The target is alkylmercury lyase from Pseudonocardia.

Target sequence: MRVELLVVPNCPHENVASQRLRQALDDAGHATTPVEVRTMTAEAVAGTPEFAGSPTILLDGVDPFAEHATGPGAFSCRVYRCEAGLSGAPSTEQLRQVLRR

Starting binder sequence: QSNMETLFKIQGRVIELFNEGKEDEALEVVKKLTSNEEIIRIFEEFIEALKNTDGDVTLPLLQN

In silico complex, binder last:
């Protein structure tokens, strides 16, 4: 399984997203699966239709939260809706759930 | 500071206000943090989307 974290430069949520994703991967039995961080230029975003705002997570090239996206991807920040409120990244539990599928 | 840094800072504050149940104060706080009319307009739309949309909302980033 390939796990990618797509972020804009200096995304303030990169570390939180990476930490939550690492924890969810470890909990799911994927402890040896690396998280590949890709820092997106505006040009790269234009060529990457699966990018739905920073941070976007891809599991084997697919955004598991794509149903939640409300518009076309752009050079943008993405606000996720978590049980505890709004966040700049999916919650660890949301990530655990998509990794079970 | 770049426009992206300003957008990140204000976004963080808006998210905090929403999570504290103070969403009606958010736009006035944005106006206290910047006088840039384009940034204010971006946050006006962002705040409205947060209130009226059930999905993930995006904040466009300016590249100047």
């Amino acid at each position: 399984m390939r796990v990618e974290l797509l972020v804009v430069p200096n995304c303030p949520h990169e570390n939180v997203a990476s930490q939550r994703l690492r924890q969810a991967l470890d909990d799911a039995g994927h402890a040896t699966t690396p998280v590949e961080v890709r820092t997106m230029t505006a040009e790269a975003v234009a060529g990457t239709p699966e990018f739905a705002g920073s941070p976007t997570i891809l599991l084997d090239g697919v955004d598991p939260f794509a149903e939640h996206a409300t518009g076309p991807g752009a050079f943008s920040c993405r606000v996720y809706r978590c049980e505890a409120g709004l966040s700049g990244a999916p919650s660890t539990e949301q990530l655990r759930q998509v990794l079970r599928r | 500071q770049s426009n992206m840094e300003t957008l990140f800072k204000i976004q963080g504050r808006v998210i905090e206000l929403f999570n504290e149940g103070k969403e009606d104060e958010a736009l006035e706080v944005v106006k206290k943090l910047t006088s840039n009319e384009e940034i204010i307009r971006i946050f006006e739309e962002f705040i409205e989307a947060l209130k009226n949309t059930d999905g993930d909302v995006t904040l466009p980033l300016l590249q100047n």

All structures and binding outcomes here are computed predictions, not measurements.

Is I15Y, in the binder's first helix, expected to increase affinity over the starting design?

Result: No, a large decrease is expected. Like the isoleucine, the tyrosine touches target V79 and L86, and it also reaches target S87. However, binder L50 and G55 lose their backbone hydrogen bonds to target R81. The bulky ring may disturb the fit nearby. The starting design remains the best design so far.

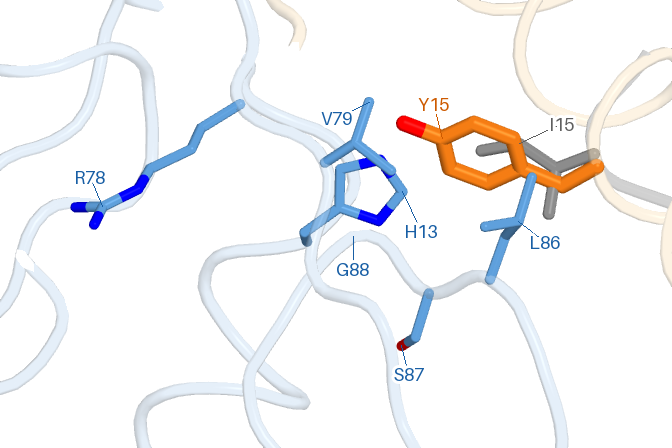
I15Y near target V79, L86 and S87, with the old side chain gray, the new one orange and target residues blue. Here and below, any dashes link polar atoms that lie close in one sampled model; the text goes by what most predictions agree on, which may be fewer bonds.

After V57N, L59E and L61I, in and just past the binder's strand, does predicted binding go down?

Result: Yes, sharply. The original residues form backbone hydrogen bonds with target V79, C77 and F75, respectively. The candidate loses this pairing and sits differently, with I61 against target R81. Polar side chains may suit the strand poorly, but no mutation can be blamed individually. All are discarded.

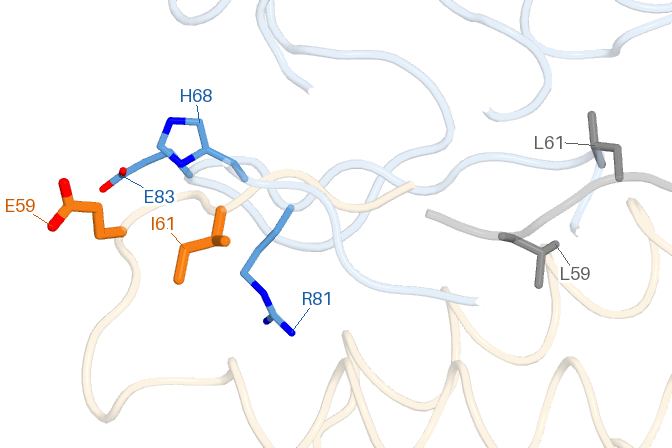
L61I and L59E near target H68, R81 and E83, with the old binder laid onto the new pose.

Do F18A and N19V in the first helix, with T58V in the strand, disrupt the modelled association?

Result: Yes, severely. Originally, binder F18 and N19 rest against target L86, N19 hydrogen-bonds to its backbone, and T58 touches target R78. The candidate cannot be placed reliably, so its contacts are unknown. Losing the ring and the amide beside target L86 is a plausible cause. It is rejected.

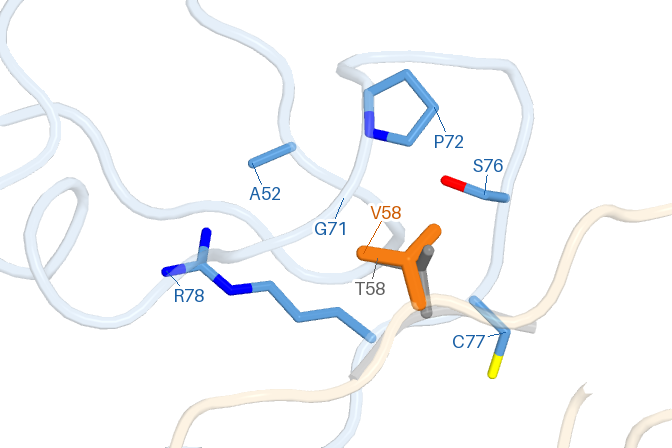
T58V near target S76, C77 and R78.

Could T58I, L59Y and L61E, along the strand and the following loop, boost predicted binding?

Result: No, they likely reduce it greatly. Binder I58 gains contacts with target A52 and T70, but Y59 loses the leucine's backbone pairing with target C77. Where L61 nestles among target V8, F75, S76 and C77, glutamate keeps only F75. A charge probably suits this greasy patch poorly, though the mutations are not separated. None is kept.

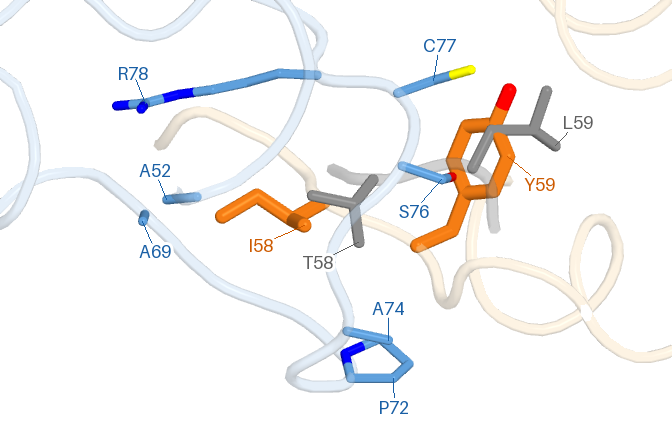
T58I and L59Y near target A52, S76, C77 and R78.

Is K32R, in the binder's second helix, favorable or unfavorable for predicted binding?

Result: Neither; it looks neutral. The positive charge is preserved, and neither side chain steadily touches the target. K32 stays.

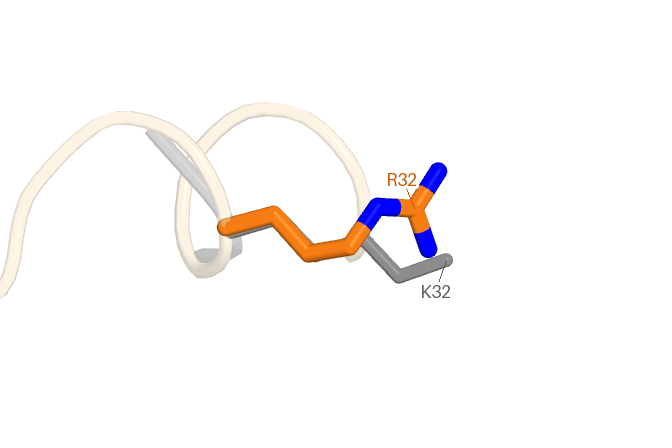
K32R, with no target residue close enough to draw.

Weaker or stronger in the model: the binder with L59I in its strand?

Result: Weaker. Both residues pair with the backbone of target C77, and no contact is lost, so the contacts do not explain the drop. Leucine is retained.

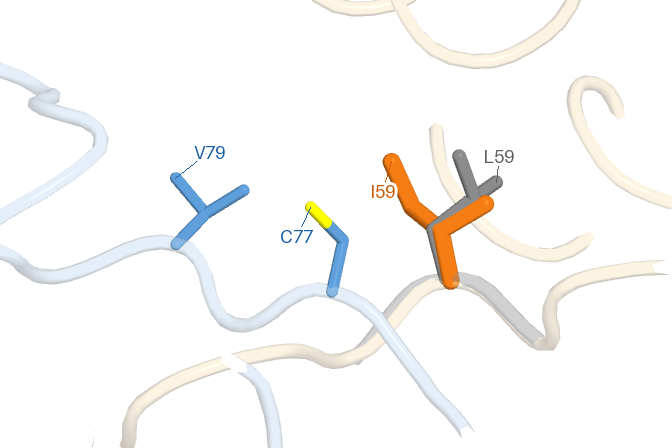
L59I near target C77 and V79.

Are F8M in the first helix and T53E and D54Y in the loop before the strand expected to increase affinity?

Result: No, a large decrease is expected. Binder F8 spans target V8, N10, P12 and C77, whereas methionine reaches only P12. The mutated loop residues lose their backbone hydrogen bonds to target R81 and merely graze it. Either loss could matter, and the candidate is dropped.

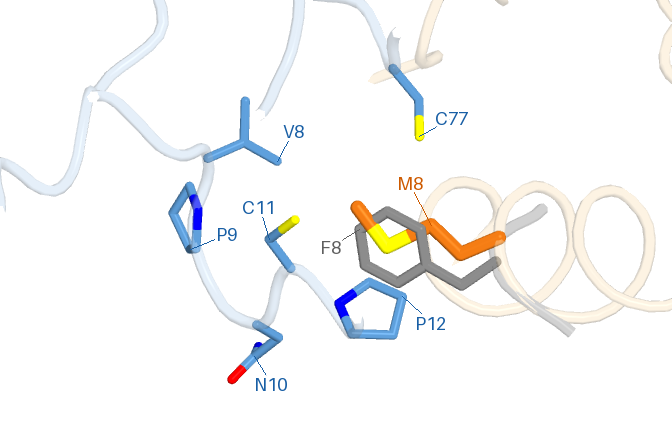
F8M near target V8, N10, P12 and C77.

With Q11Y in the first helix and L61Y and Q63L in the tail, does predicted binding fall?

Result: Yes, a long way. Binder Y11 extends the glutamine's contact with target C77 to H13, R78 and V79, and position 63 still touches target F75. Binder Y61, however, loses target V8, S76 and C77, along with its backbone bond to F75. The ring may be too large there. The starting design still stands.

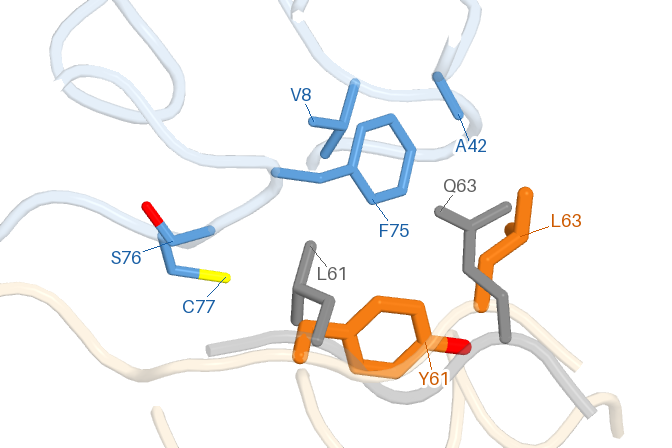
L61Y and Q63L near target V8, F75, S76 and C77.

Does L61M alone disrupt the predicted association?

Result: Yes, strongly. Methionine keeps the backbone bond to target F75 and the contacts with F75, S76 and C77, but misses V8. Every replacement tried here loses target V8, which suggests that leucine's branched shape matters beyond its hydrophobicity. L61 stays.

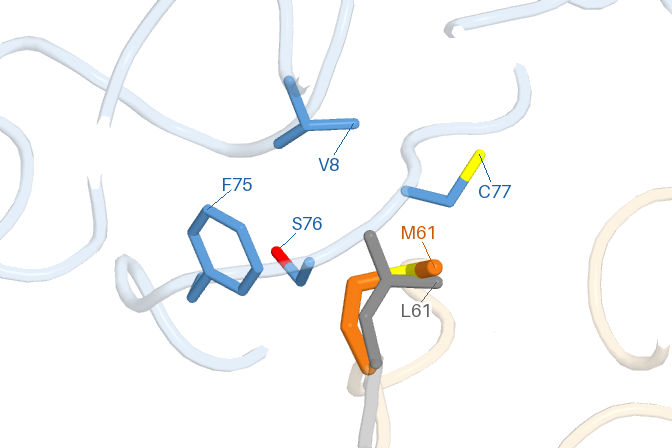
L61M near target V8, F75, S76 and C77.

Could Q11E and G12M in the first helix, with V30T in the second, boost modelled binding?

Result: Yes, they likely do. Binder position 11 trades its contact with target C77 for a hydrogen bond to H13, a suitable partner for a carboxylate. Binder M12 reaches target P12, which glycine does not, while position 30 stays out of contact. Binder F8 also gains target C11, and L50 gains V79. The credit cannot be divided, and all three mutations are carried into the new best design so far.

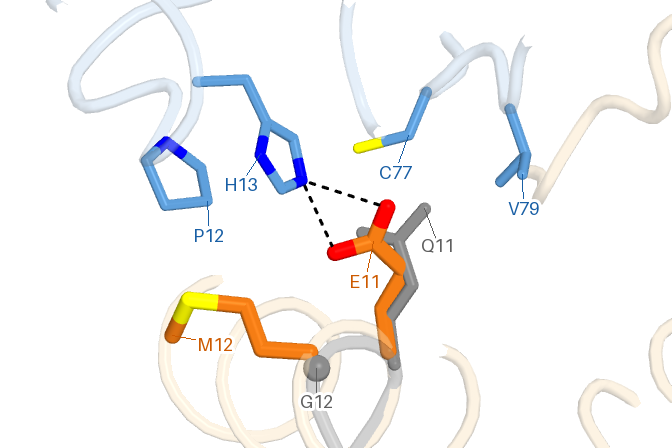
Q11E and G12M near target P12, H13 and C77.

Are F8M, I15V and F18H, all in the first helix, favorable or unfavorable for predicted binding?

Result: Very unfavorable. Binder M8 loses target V8 and C11. Binder V15 still touches target V79 and L86, and H18 still touches L86, but they offer a smaller and a more polar side chain, respectively. Together the mutations probably thin the helix's hydrophobic face. None is kept.

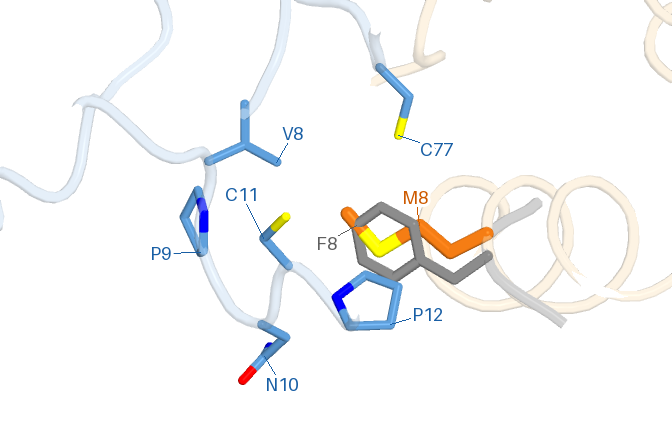
F8M near target V8, C11, P12 and C77.

Weaker or stronger, as predicted: the binder with T6I and M12D in the first helix and K32R in the second?

Result: Weaker. Binder positions 6 and 32 make no lasting target contact before or after. Aspartate gives up the methionine's contact with target P12 and only brushes H13, while binder E11 loses its hydrogen bond to H13. M12D is the likeliest cause, perhaps because it puts a charge beside E11. The candidate is set aside.

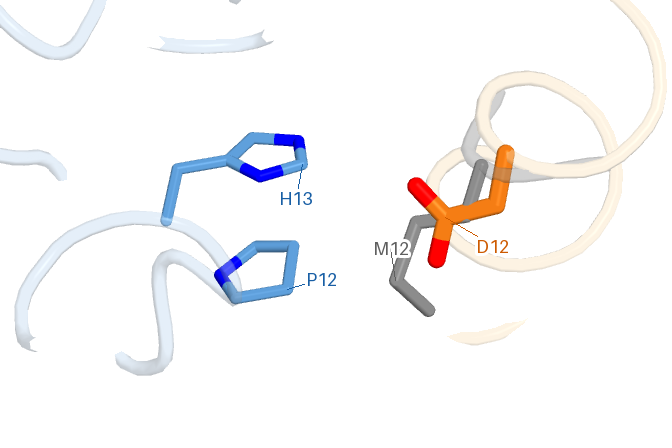
M12D near target P12 and H13.

Is E28A, in the binder's second helix, expected to increase affinity?

Result: No, little change is expected. Neither residue engages the target, so the charge appears dispensable. E28 is retained.

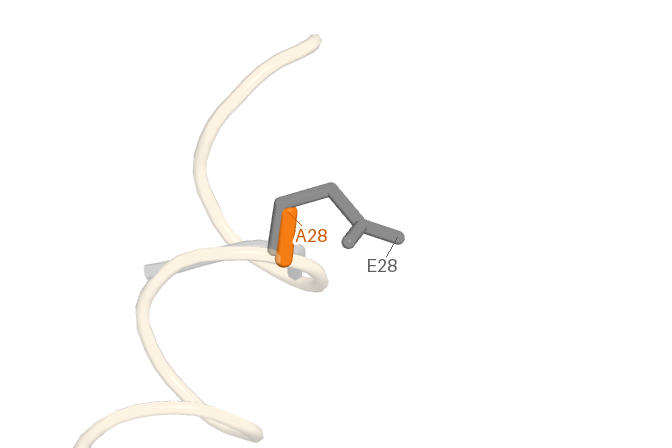
E28A, with no target residue near enough to show.

After N52T, in the binder's third helix, does predicted binding go down?

Result: No, it stays about level. Although it adjoins the loop that binds target R81, this position has no stable contact with either polar side chain. N52 stays.

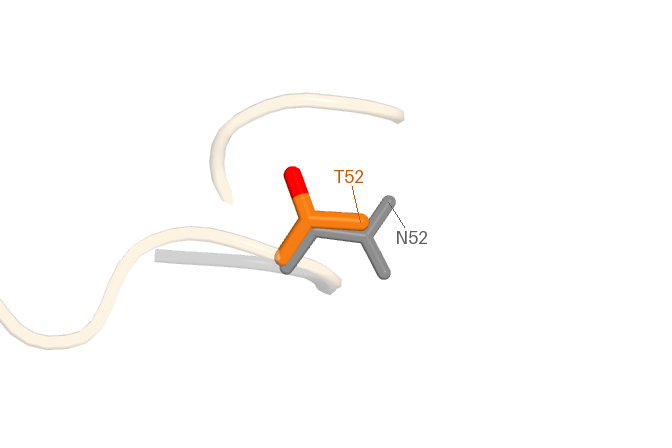
N52T, with no target residue within drawing range.

Does T6I on its own disrupt the modelled association?

Result: No, association is essentially unaffected. Neither residue holds a target contact. Since K32R also looks neutral alone, this strengthens the case against M12D in the earlier combination. T6 is kept.

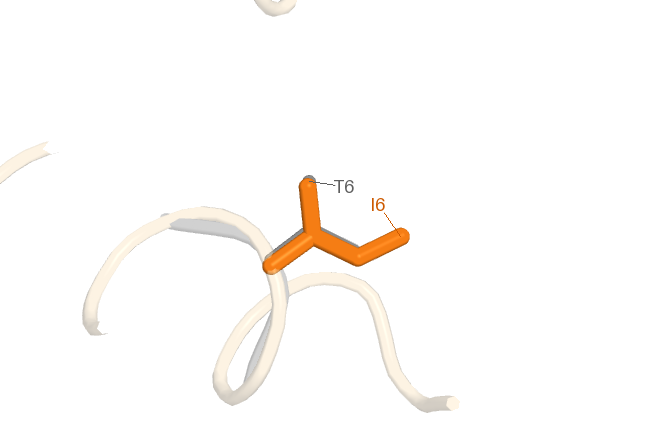
T6I, with no target residue close enough to appear.

Could F8L, in the binder's first helix, boost predicted binding?

Result: No, it likely reduces binding. Phenylalanine covers target V8, N10, C11, P12 and C77, while leucine keeps only P12. New contacts from binder M4 and Q63 evidently do not compensate. As with methionine, an aliphatic chain seems unable to replace the broad ring. F8 remains.

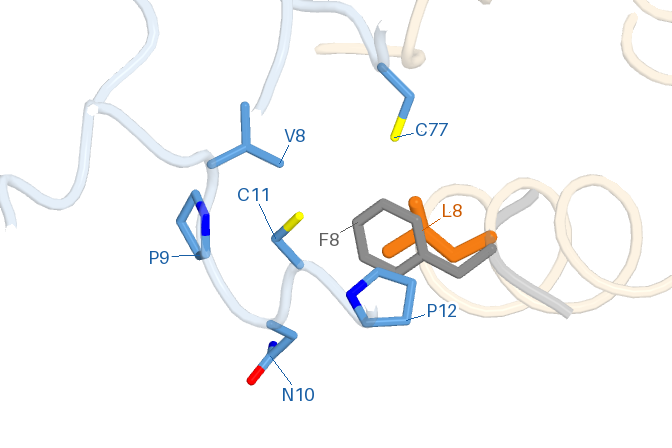
F8L near target V8, N10, C11, P12 and C77.

Are E11Y in the first helix and D54P and G55A in the loop favorable or unfavorable for computed binding?

Result: Unfavorable. Binder Y11 touches more of the target and hydrogen-bonds to the backbone of target R78, but loses the glutamate's bond to H13. Binder P54 and A55 still bond to target R81, though I15 loses target V79 and T53 loses target T70. Crowding by tyrosine or a stiffer loop could be responsible. The candidate is not adopted.

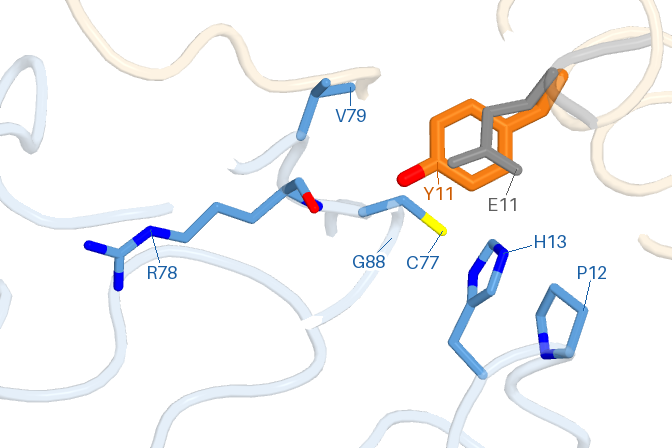
E11Y near target P12, H13, R78 and V79.

Weaker or stronger in the prediction: the binder with L7M in its first helix?

Result: Stronger. Neither residue steadily touches the target. Binder L59 gains packing against target C77, while T58 loses contact with target R78. The effect may be indirect, and these shifts do not clearly explain it. L7M is carried forward.

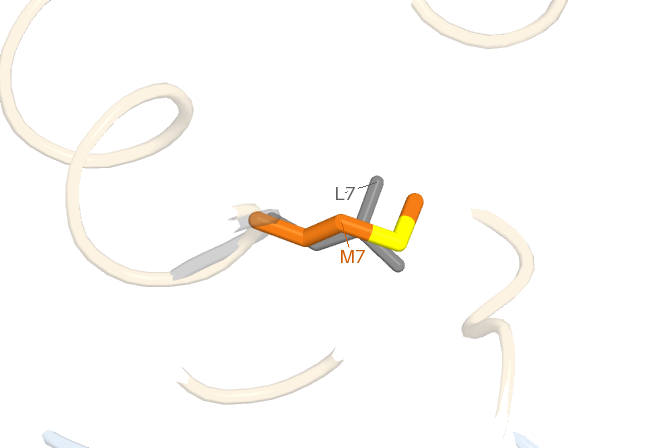
L7M, with no target residue close enough to draw.

The best design overall carries L7M, Q11E, G12M and V30T. It is predicted to bind far better than the start, with a confidently modelled interface.

Final binder sequence: QSNMETMFKIEMRVIELFNEGKEDEALEVTKKLTSNEEIIRIFEEFIEALKNTDGDVTLPLLQN

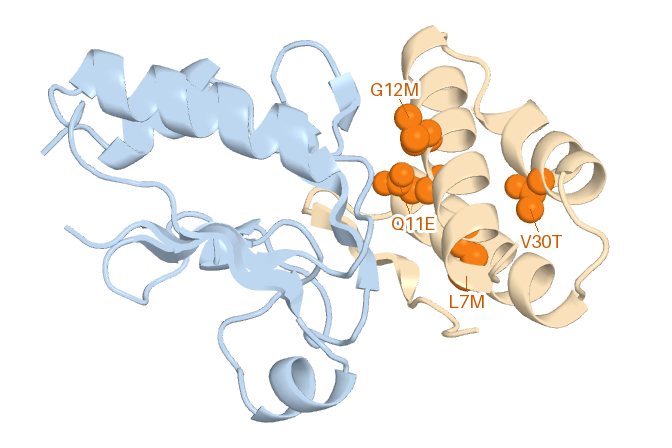
The final complex, with the target pale blue, the binder pale orange and the side chains that differ from the start as orange spheres.

Against this target, the predictions favor a binder that pairs its backbone at V57, L59 and L61 with target V79, C77 and F75. Leucine is preferred at both 59 and 61, the latter reaching target V8. The backbone of binder L50 and T53 to G55 holds target R81, while binder D56 forms a salt bridge with target R78.

On the first helix, they favor an aromatic ring at binder position 8, spanning target V8, P12 and C77. Binder I15, F18 and N19 cover target L86, with I15 also meeting V79. Glutamate at 11 facing target H13 and methionine at 12 against target P12 are favored as part of one combination, and methionine at 7 helps without direct contact.

The predictions argue against tyrosine at binder position 15, methionine or leucine at 8, any tested replacement of L59 or L61, and probably aspartate at 12. Binder positions 6, 28, 32 and 52 tolerate the mutations tried. Extra contacts are not favored when they cost the strand pairing or the bonds to target R81.